A nanobody against a PTS EIIB type-3 domain

The starting design was a 118-residue nanobody, modelled with its three CDR loops set mainly against a helical face of a PTS EIIB type-3 domain-containing protein from Eubacteriales. All structures and binding changes here were computed, not measured.

Target: MKKFLVICKNTGQATAFKRVVLEHSEDNNLPIKWFFADDKNYLNTISEEGVDLVLISPEVILIEKQIKEALDKKGIEYFSMKPIDFGLRRMEKLMPMLEPYINKQD

Starting nanobody: QVQLVETGGGLVQPGGSLKLSCAASGSIDDLFRMGWYRQAPGKQRELVATMRDNGSIISEDSVKGRFTISRDNAKNTVYLQMNSLKPEDTAVYYCNALTLEGQGDEYWGQGTQVTVSS

Folding the sequences together gives this model.
């Protein structure tokens, strides 16, 4: 079971994104536990859960550099989601980005 | 915070029926999924049935045809109608909910005992 964290806000787009990734993961039996946190809480979530991958949403673009620096210090892998993939919830574009981390050996 | 309250458990003879209820309260605006898990003594907690807010149902094969999950959205309540009960259905039944608010938190009730015995 891999633990993936999405850094996002409490917007309507974020809620729609949460729904789509949860539905897709359940419908396809993906071995992913999803976590969601905002820019104020993501470090607490990482500390508590032991996250394998962080997806940085465009909603936190203004502090993205700070987020990447913090994740680098912790040795946590991440990527930034393209605005169109987050906004249109394009799972067919997101899945190729996720698959290397789903299949990654610890 | 979401609070889940289960009711309807009890002692029943094999072949009997029970209906469980779970009412959700608190921060319930974006409940994505509600459902039932069970745990028999000495066993791991296992899925029984869940229903998404869109009506999609996932249920364990061993209960299909005997157990029916339903939902009253006005009361934020999920039900489990259990028919043709067997001794192997004996367990603590837990209500579970997943919300899309905040961090997508998962909540559990305290459980209700179901005992199927002669």
């Amino acid at each position: 079971m891999k633990k993936f964290l999405v850094i996002c806000k409490n917007t309507g787009q974020a809620t729609a994104f949460k729904r789509v990734v949860l539905e897709h993961s359940e419908d396809n039996n993906l071995p992913i536990k999803w976590f969601f946190a905002d820019d104020k809480n993501y470090l607490n979530t990482i500390s508590e859960e032991g996250v394998d991958l962080v997806l940085i949403s465009p909603e936190v673009i203004l502090i993205e550099k700070q987020i990447k620096e913090a994740l680098d210090k912790k040795g946590i892998e991440y990527f930034s989601m393209k605005p169109i993939d987050f906004g249109l919830r394009r799972m067919e574009k997101l899945m190729p980005m996720l698959e290397p981390y789903i299949n990654k050996q610890d | 915070q979401v609070q889940l309250v289960e009711t309807g458990g009890g002692l029943v003879q094999p072949g009997g029926s029970l209906k469980l209820s779970c009412a959700a309260s608190g921060s319930i605006d974006d409940l994505f999924r509600m459902g039932w898990y069970r745990q028999a003594p000495g066993k791991q907690r296992e899925l029984v049935a869940t229903m998404r807010d869109n009506g999609s149902i996932i249920s364990e094969d061993s209960v299909k045809g005997r157990f029916t999950i339903s939902r009253d959205n006005a009361k934020n309540t999920v039900y489990l109608q259990m028919n043709s009960l067997k001794p192997e259905d004996t367990a603590v039944y837990y209500c579970n909910a997943l919300t899309l608010e905040g961090q997508g938190d998962e909540y559990w009730g305290q459980g209700t005992q179901v005992t199927v015995s002669s």

Numbering is sequential along each chain, without an antibody scheme. In CDR1, Phe32 rested on target Arg19, Leu22 and Glu23, while Arg33 formed a salt bridge with target Glu26. In CDR2, Arg52 paired with target Glu26 and Asp27, and Asp53 with target Arg19. From CDR3, Leu98, Leu100, Gly102 and Gln103 together covered target Thr15, Lys18, Arg19, Leu22 and Phe36, and Glu106 paired with target Lys33.

1. Per the model, p.Arg52Ile probably impaired recognition of the target. The arginine had lain against target Glu23 while bridging to Glu26 and Asp27. Isoleucine is short and uncharged, so it presumably could not serve this acidic patch. No reliable pose emerged, and the starting design remained the running best.

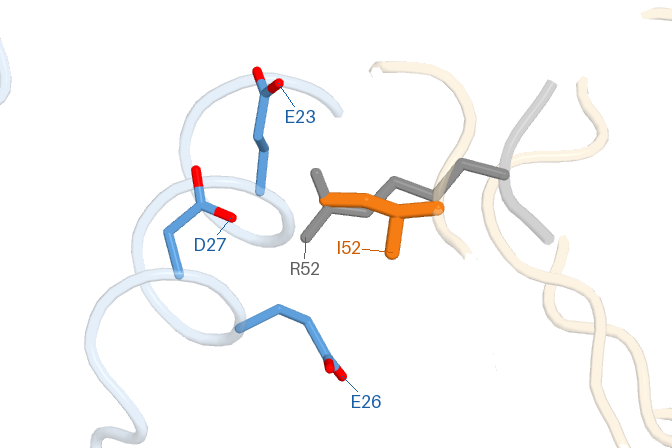
Binder p.Arg52Ile, with the old side chain gray, the new one orange, and target Glu23, Glu26 and Asp27 blue. Throughout, dashed lines are the polar contacts of just the one model drawn; only those that persist from model to model count as bonds in the text.

2. When p.Phe32Val/p.Arg33His was introduced, predicted binding weakened. Valine offers the target helix less surface than phenylalanine, and mostly neutral histidine is a poor partner for target Glu26. Either could have mattered, and the candidate could not be placed with confidence.

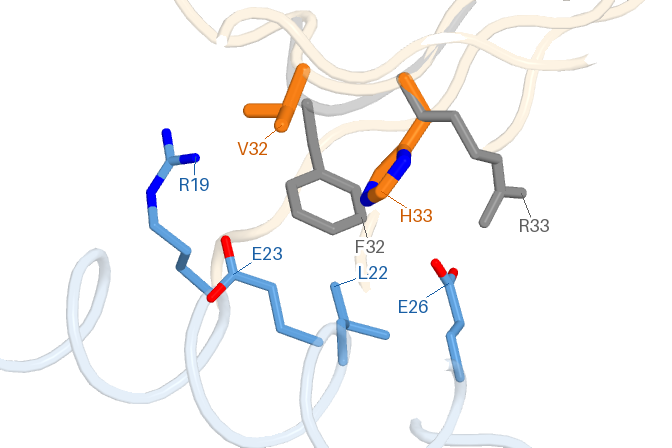
Binder p.Phe32Val/p.Arg33His, laid onto the earlier pose, with target Arg19, Leu22, Glu23 and Glu26.

3. With p.Glu101Asp on the binder, computed binding was flat against the running best. This CDR3 glutamate had no steady contact. Aspartate grazed target Asn10 and Lys18, and binder Gly102 gained a backbone hydrogen bond to that asparagine, apparently to little effect. The substitution was not kept.

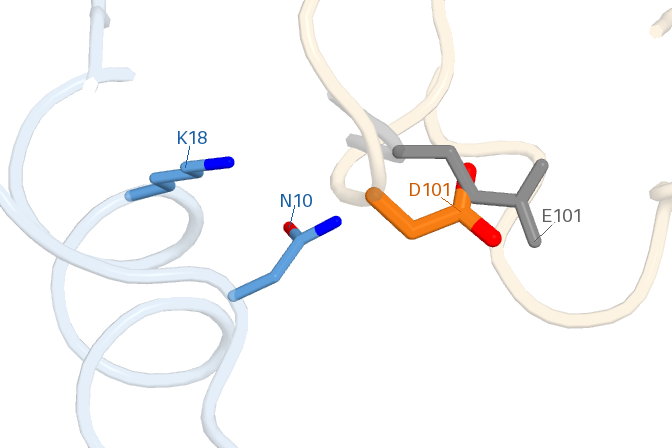
Binder p.Glu101Asp beside target Asn10 and Lys18.

4. The model suggested that p.Leu100Phe probably hindered recognition. Leucine had nestled among target Thr15, Lys18 and Arg19, with a backbone hydrogen bond to the lysine. A rigid ring may have been too bulky there, although no dependable pose was available to show it.

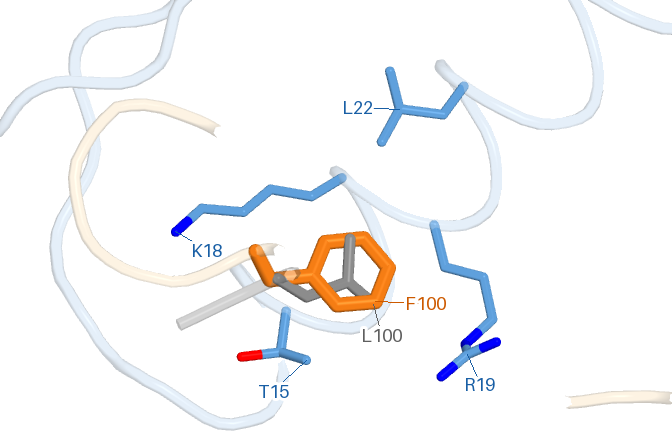
Binder p.Leu100Phe with target Thr15, Lys18, Arg19 and Leu22.

5. Introducing p.Phe32Tyr/p.Leu100Tyr weakened modelled binding and left the pose uncertain. Both original side chains had pressed on the helix around target Arg19. Another ring at binder position 100 was a plausible cause, but the pair allowed no separate verdict on position 32.

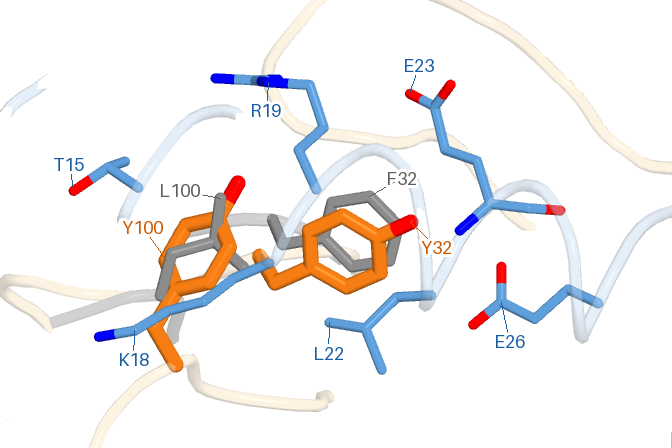
Binder p.Phe32Tyr/p.Leu100Tyr with target Thr15, Lys18, Arg19, Leu22, Glu23 and Glu26.

6. For p.Arg52Asn/p.Leu98Ile, predicted binding was down, with no trustworthy placement. Asparagine lacks the charge that had engaged target Glu26 and Asp27, while isoleucine reshapes a side chain that had touched target Leu22. The lost charge seemed the likelier cause, though the two were not separated.

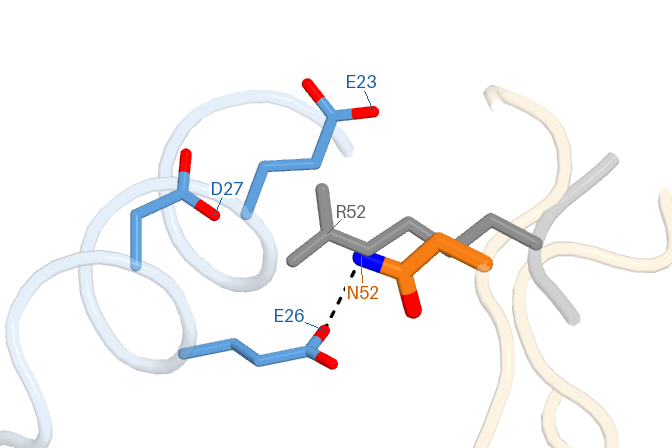
Binder p.Arg52Asn near target Glu23, Glu26 and Asp27.

7. By the model's estimate, p.Phe32His probably impaired recognition. Phenylalanine had covered target Leu22 and its neighbours Arg19 and Glu23. The new pose was unresolved, but a smaller, more polar ring would plausibly cover that surface less well.

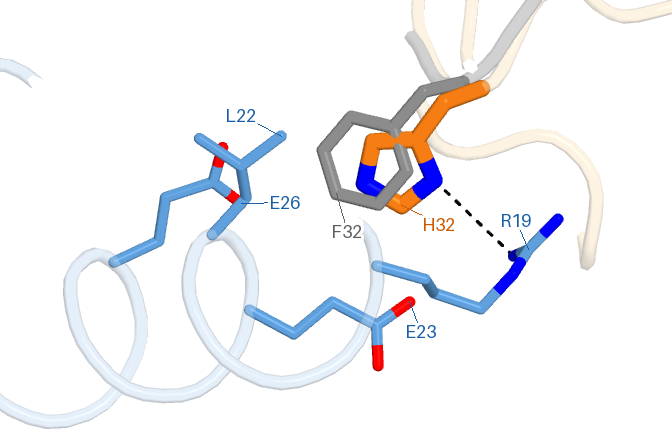
Binder p.Phe32His with target Arg19, Leu22, Glu23 and Glu26.

8. When p.Arg52Tyr entered the running best, still the starting design, expected binding weakened and the model settled on no clear pose. Tyrosine supplies bulk and a hydroxyl but no salt bridge to target Glu26 or Asp27, again suggesting a need for positive charge.

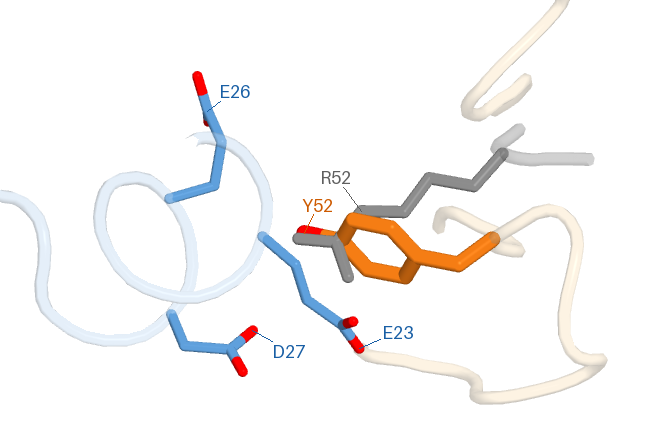
Binder p.Arg52Tyr beside target Glu23, Glu26 and Asp27.

9. With p.Leu31Phe, predicted binding went up, and this candidate became the running best. Neither side chain at this CDR1 position held a steady target contact, so direct contacts did not explain the gain. Binder Arg52 acquired a hydrogen bond to the backbone of target Glu23, perhaps through a small adjustment of the loops.

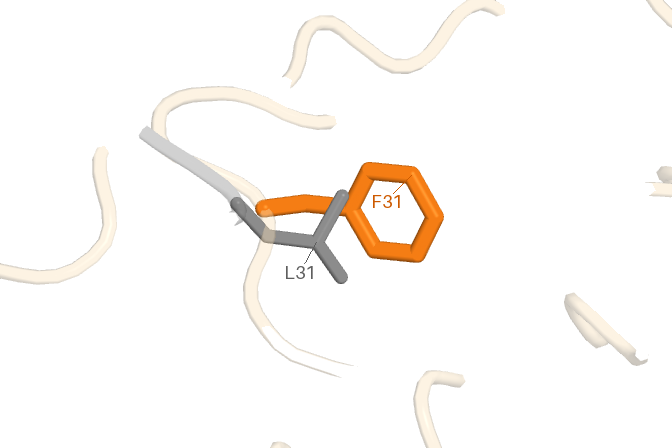
Binder p.Leu31Phe, with no target residue close enough to be drawn.

10. Per the model, p.Arg52Glu/p.Gly102Arg probably impaired recognition severely, leaving no credible pose. Glutamate would face like charges at target Glu26 and Asp27. Binder Gly102 had made backbone hydrogen bonds to target Asn10 and Lys18, in a loop conformation that arginine might not tolerate.

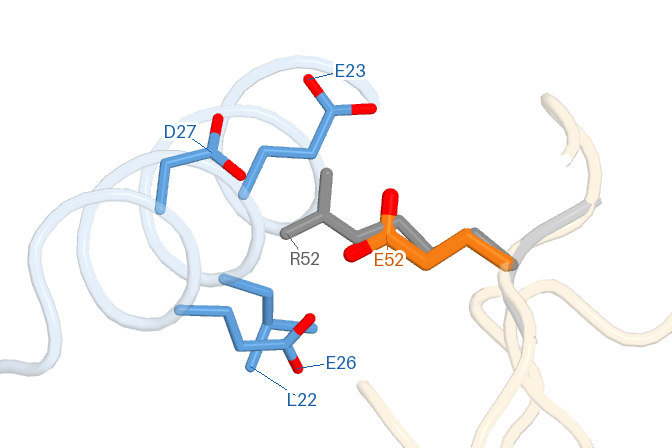
Binder p.Arg52Glu, laid onto the earlier pose, with target Leu22, Glu23, Glu26 and Asp27.

11. Adding p.Gln103Met/p.Glu106Gln weakened computed binding. In the running best, Gln103 lay against target Ala37 and Asn41, and Glu106 paired with target Lys33. Losing either the polar amide at binder position 103 or the charge at 106 might have hurt, but the pose was too uncertain to tell.

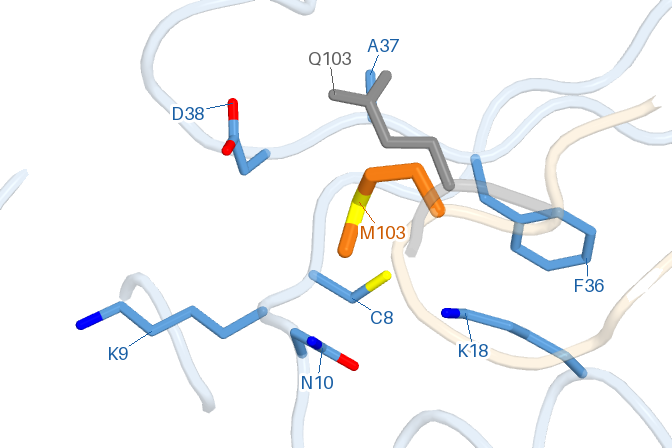
Binder p.Gln103Met among target residues including Asn10, Phe36, Ala37 and Asp38.

12. With p.Gln103Asn, modelled binding stayed level with the running best, which was retained. The shorter amide leaned on target Phe36 instead of Ala37 and Asn41, apparently an even trade.

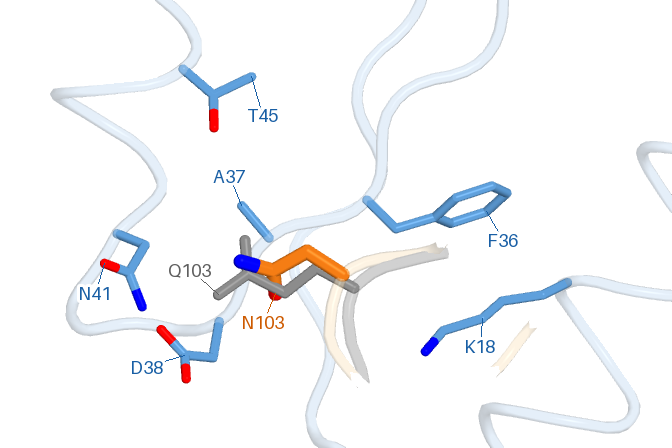
Binder p.Gln103Asn with target Lys18, Phe36, Ala37, Asp38, Asn41 and Thr45.

13. The model indicated that p.Arg33Ile/p.Leu100Asn probably did great harm to recognition, and it gave no reliable pose. Isoleucine could not keep the salt bridge to target Glu26, and polar asparagine seemed ill suited to replace leucine against target Thr15 and Arg19. Their separate costs were unknown.

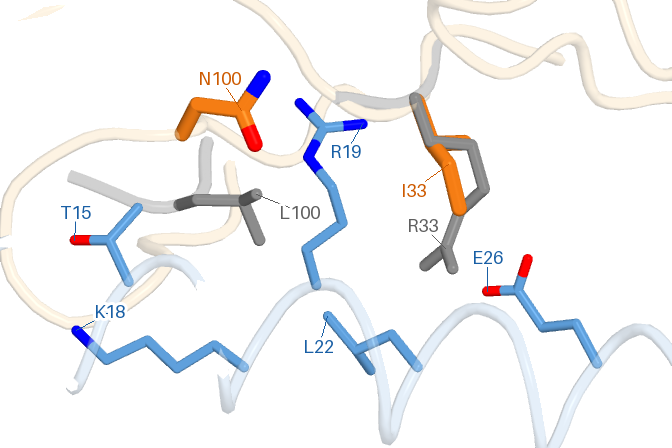
Binder p.Arg33Ile/p.Leu100Asn, laid onto the earlier pose, with target Thr15, Lys18, Arg19, Leu22 and Glu26.

14. When p.Phe32Tyr/p.Gln103Asn was introduced, predicted binding improved, and both substitutions were carried forward. Tyrosine kept the ring's contacts with target Arg19, Leu22 and Glu23, reached Glu26, and hydrogen-bonded to that glutamate and the Glu23 backbone. Binder Asn103 only brushed target Phe36, Ala37, Asp38 and Asn41. Since p.Gln103Asn alone had been neutral, tyrosine probably supplied the gain, which also pointed to binder Tyr100 as the liability in candidate 5.

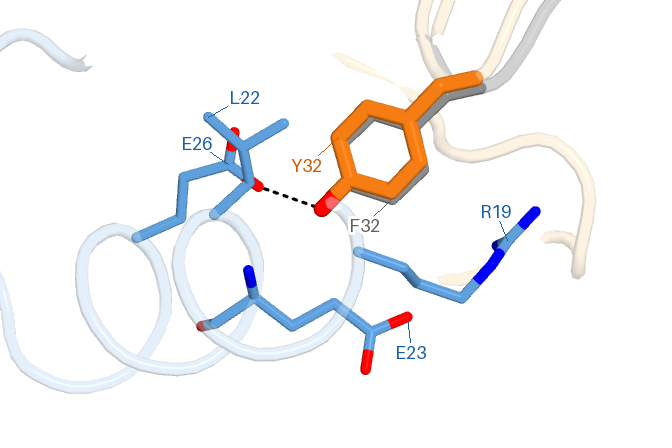
Binder p.Phe32Tyr with target Arg19, Leu22, Glu23 and Glu26.

15. With p.Arg33Ile/p.Gly102Arg, computed binding fell far below the running best, and placement was doubtful. The pair removed a charged partner of target Glu26 and replaced the glycine whose backbone bonded to target Lys18. Each substitution had appeared in another large decline, but neither was tried alone.

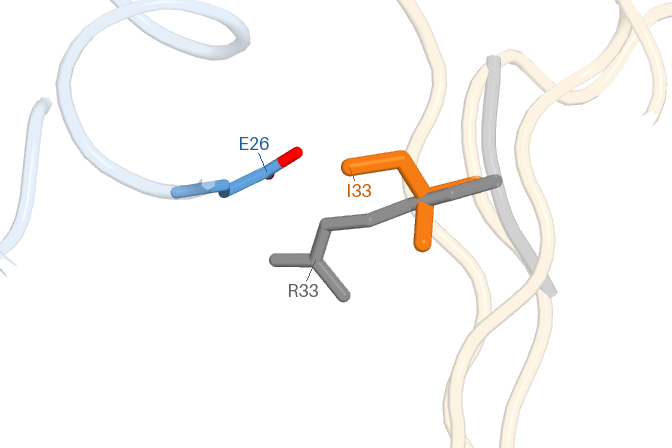
Binder p.Arg33Ile, laid onto the earlier pose, with target Glu26.

16. Per the model, p.Asn54Ser/p.Gly104Leu probably enhanced recognition, and both were kept. In CDR2, serine gave up a faint contact with target Glu23. In CDR3, where glycine had skimmed target Lys18 and Phe36, leucine settled against both, plus Leu22 and Trp34. Binder Asn103 now met target Phe35 and hydrogen-bonded to the Phe36 backbone, while binder Glu106 lost its salt bridge to target Lys33. Nonpolar filling between helix and strand was the likeliest explanation, though leucine's role was not isolated.

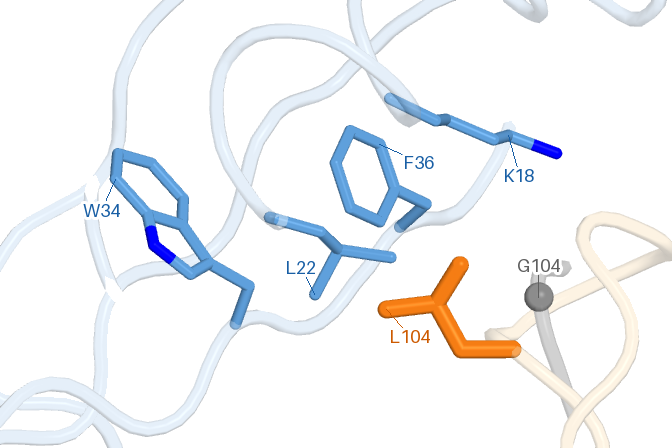
Binder p.Gly104Leu with target Lys18, Leu22, Trp34 and Phe36.

17. Introducing p.Asp53Glu improved expected binding, and the substitution was kept. Both acids formed a salt bridge with target Arg19, so glutamate's extra reach may simply have eased the geometry. Elsewhere, binder Leu100 regained contact with target Lys18, and binder Leu104 lost touch with target Trp34.

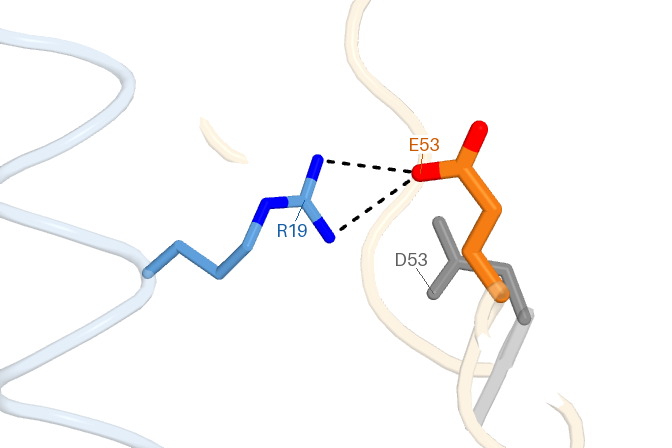
Binder p.Asp53Glu beside target Arg19.

Candidate 17 was the overall best, carrying p.Leu31Phe/p.Phe32Tyr/p.Asp53Glu/p.Asn54Ser/p.Gln103Asn/p.Gly104Leu. Its predicted binding was far better than the starting design's, and its interface was confidently modelled.

Final nanobody: QVQLVETGGGLVQPGGSLKLSCAASGSIDDFYRMGWYRQAPGKQRELVATMRESGSIISEDSVKGRFTISRDNAKNTVYLQMNSLKPEDTAVYYCNALTLEGNLDEYWGQGTQVTVSS

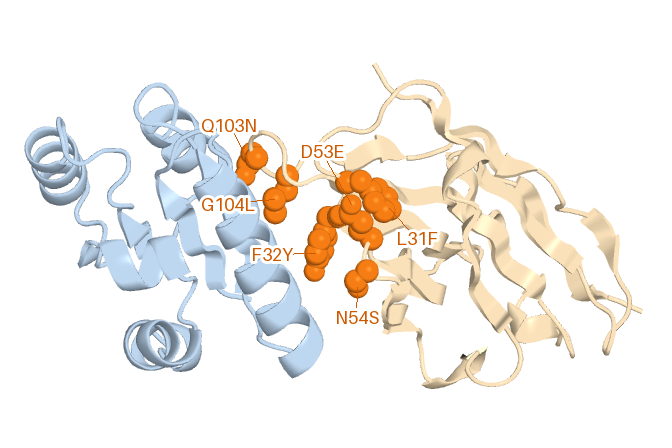
The final complex, target pale blue and binder pale orange, with side chains that differ from the start as orange spheres.

The predictions favored a binder that matched the charges along the target helix: Arg33 and Arg52 at the acidic patch of target Glu26 and Asp27, and Glu53 opposite target Arg19. At binder position 32 they favored tyrosine, which combined ring packing with hydrogen bonds, and at 31 phenylalanine, whose benefit seemed indirect.

In CDR3, the favored arrangement had Leu100 against target Thr15, Lys18 and Arg19, Gly102 bonding through its backbone to target Lys18, Asn103 along the target strand, and Leu104 between target Leu22 and Phe36. The predictions argued against removing the positive charge at binder position 52, shrinking the ring at 32, or placing an aromatic at 100. On the weaker evidence of paired substitutions, they also discouraged replacing binder Arg33, making position 100 polar, or putting arginine at 102.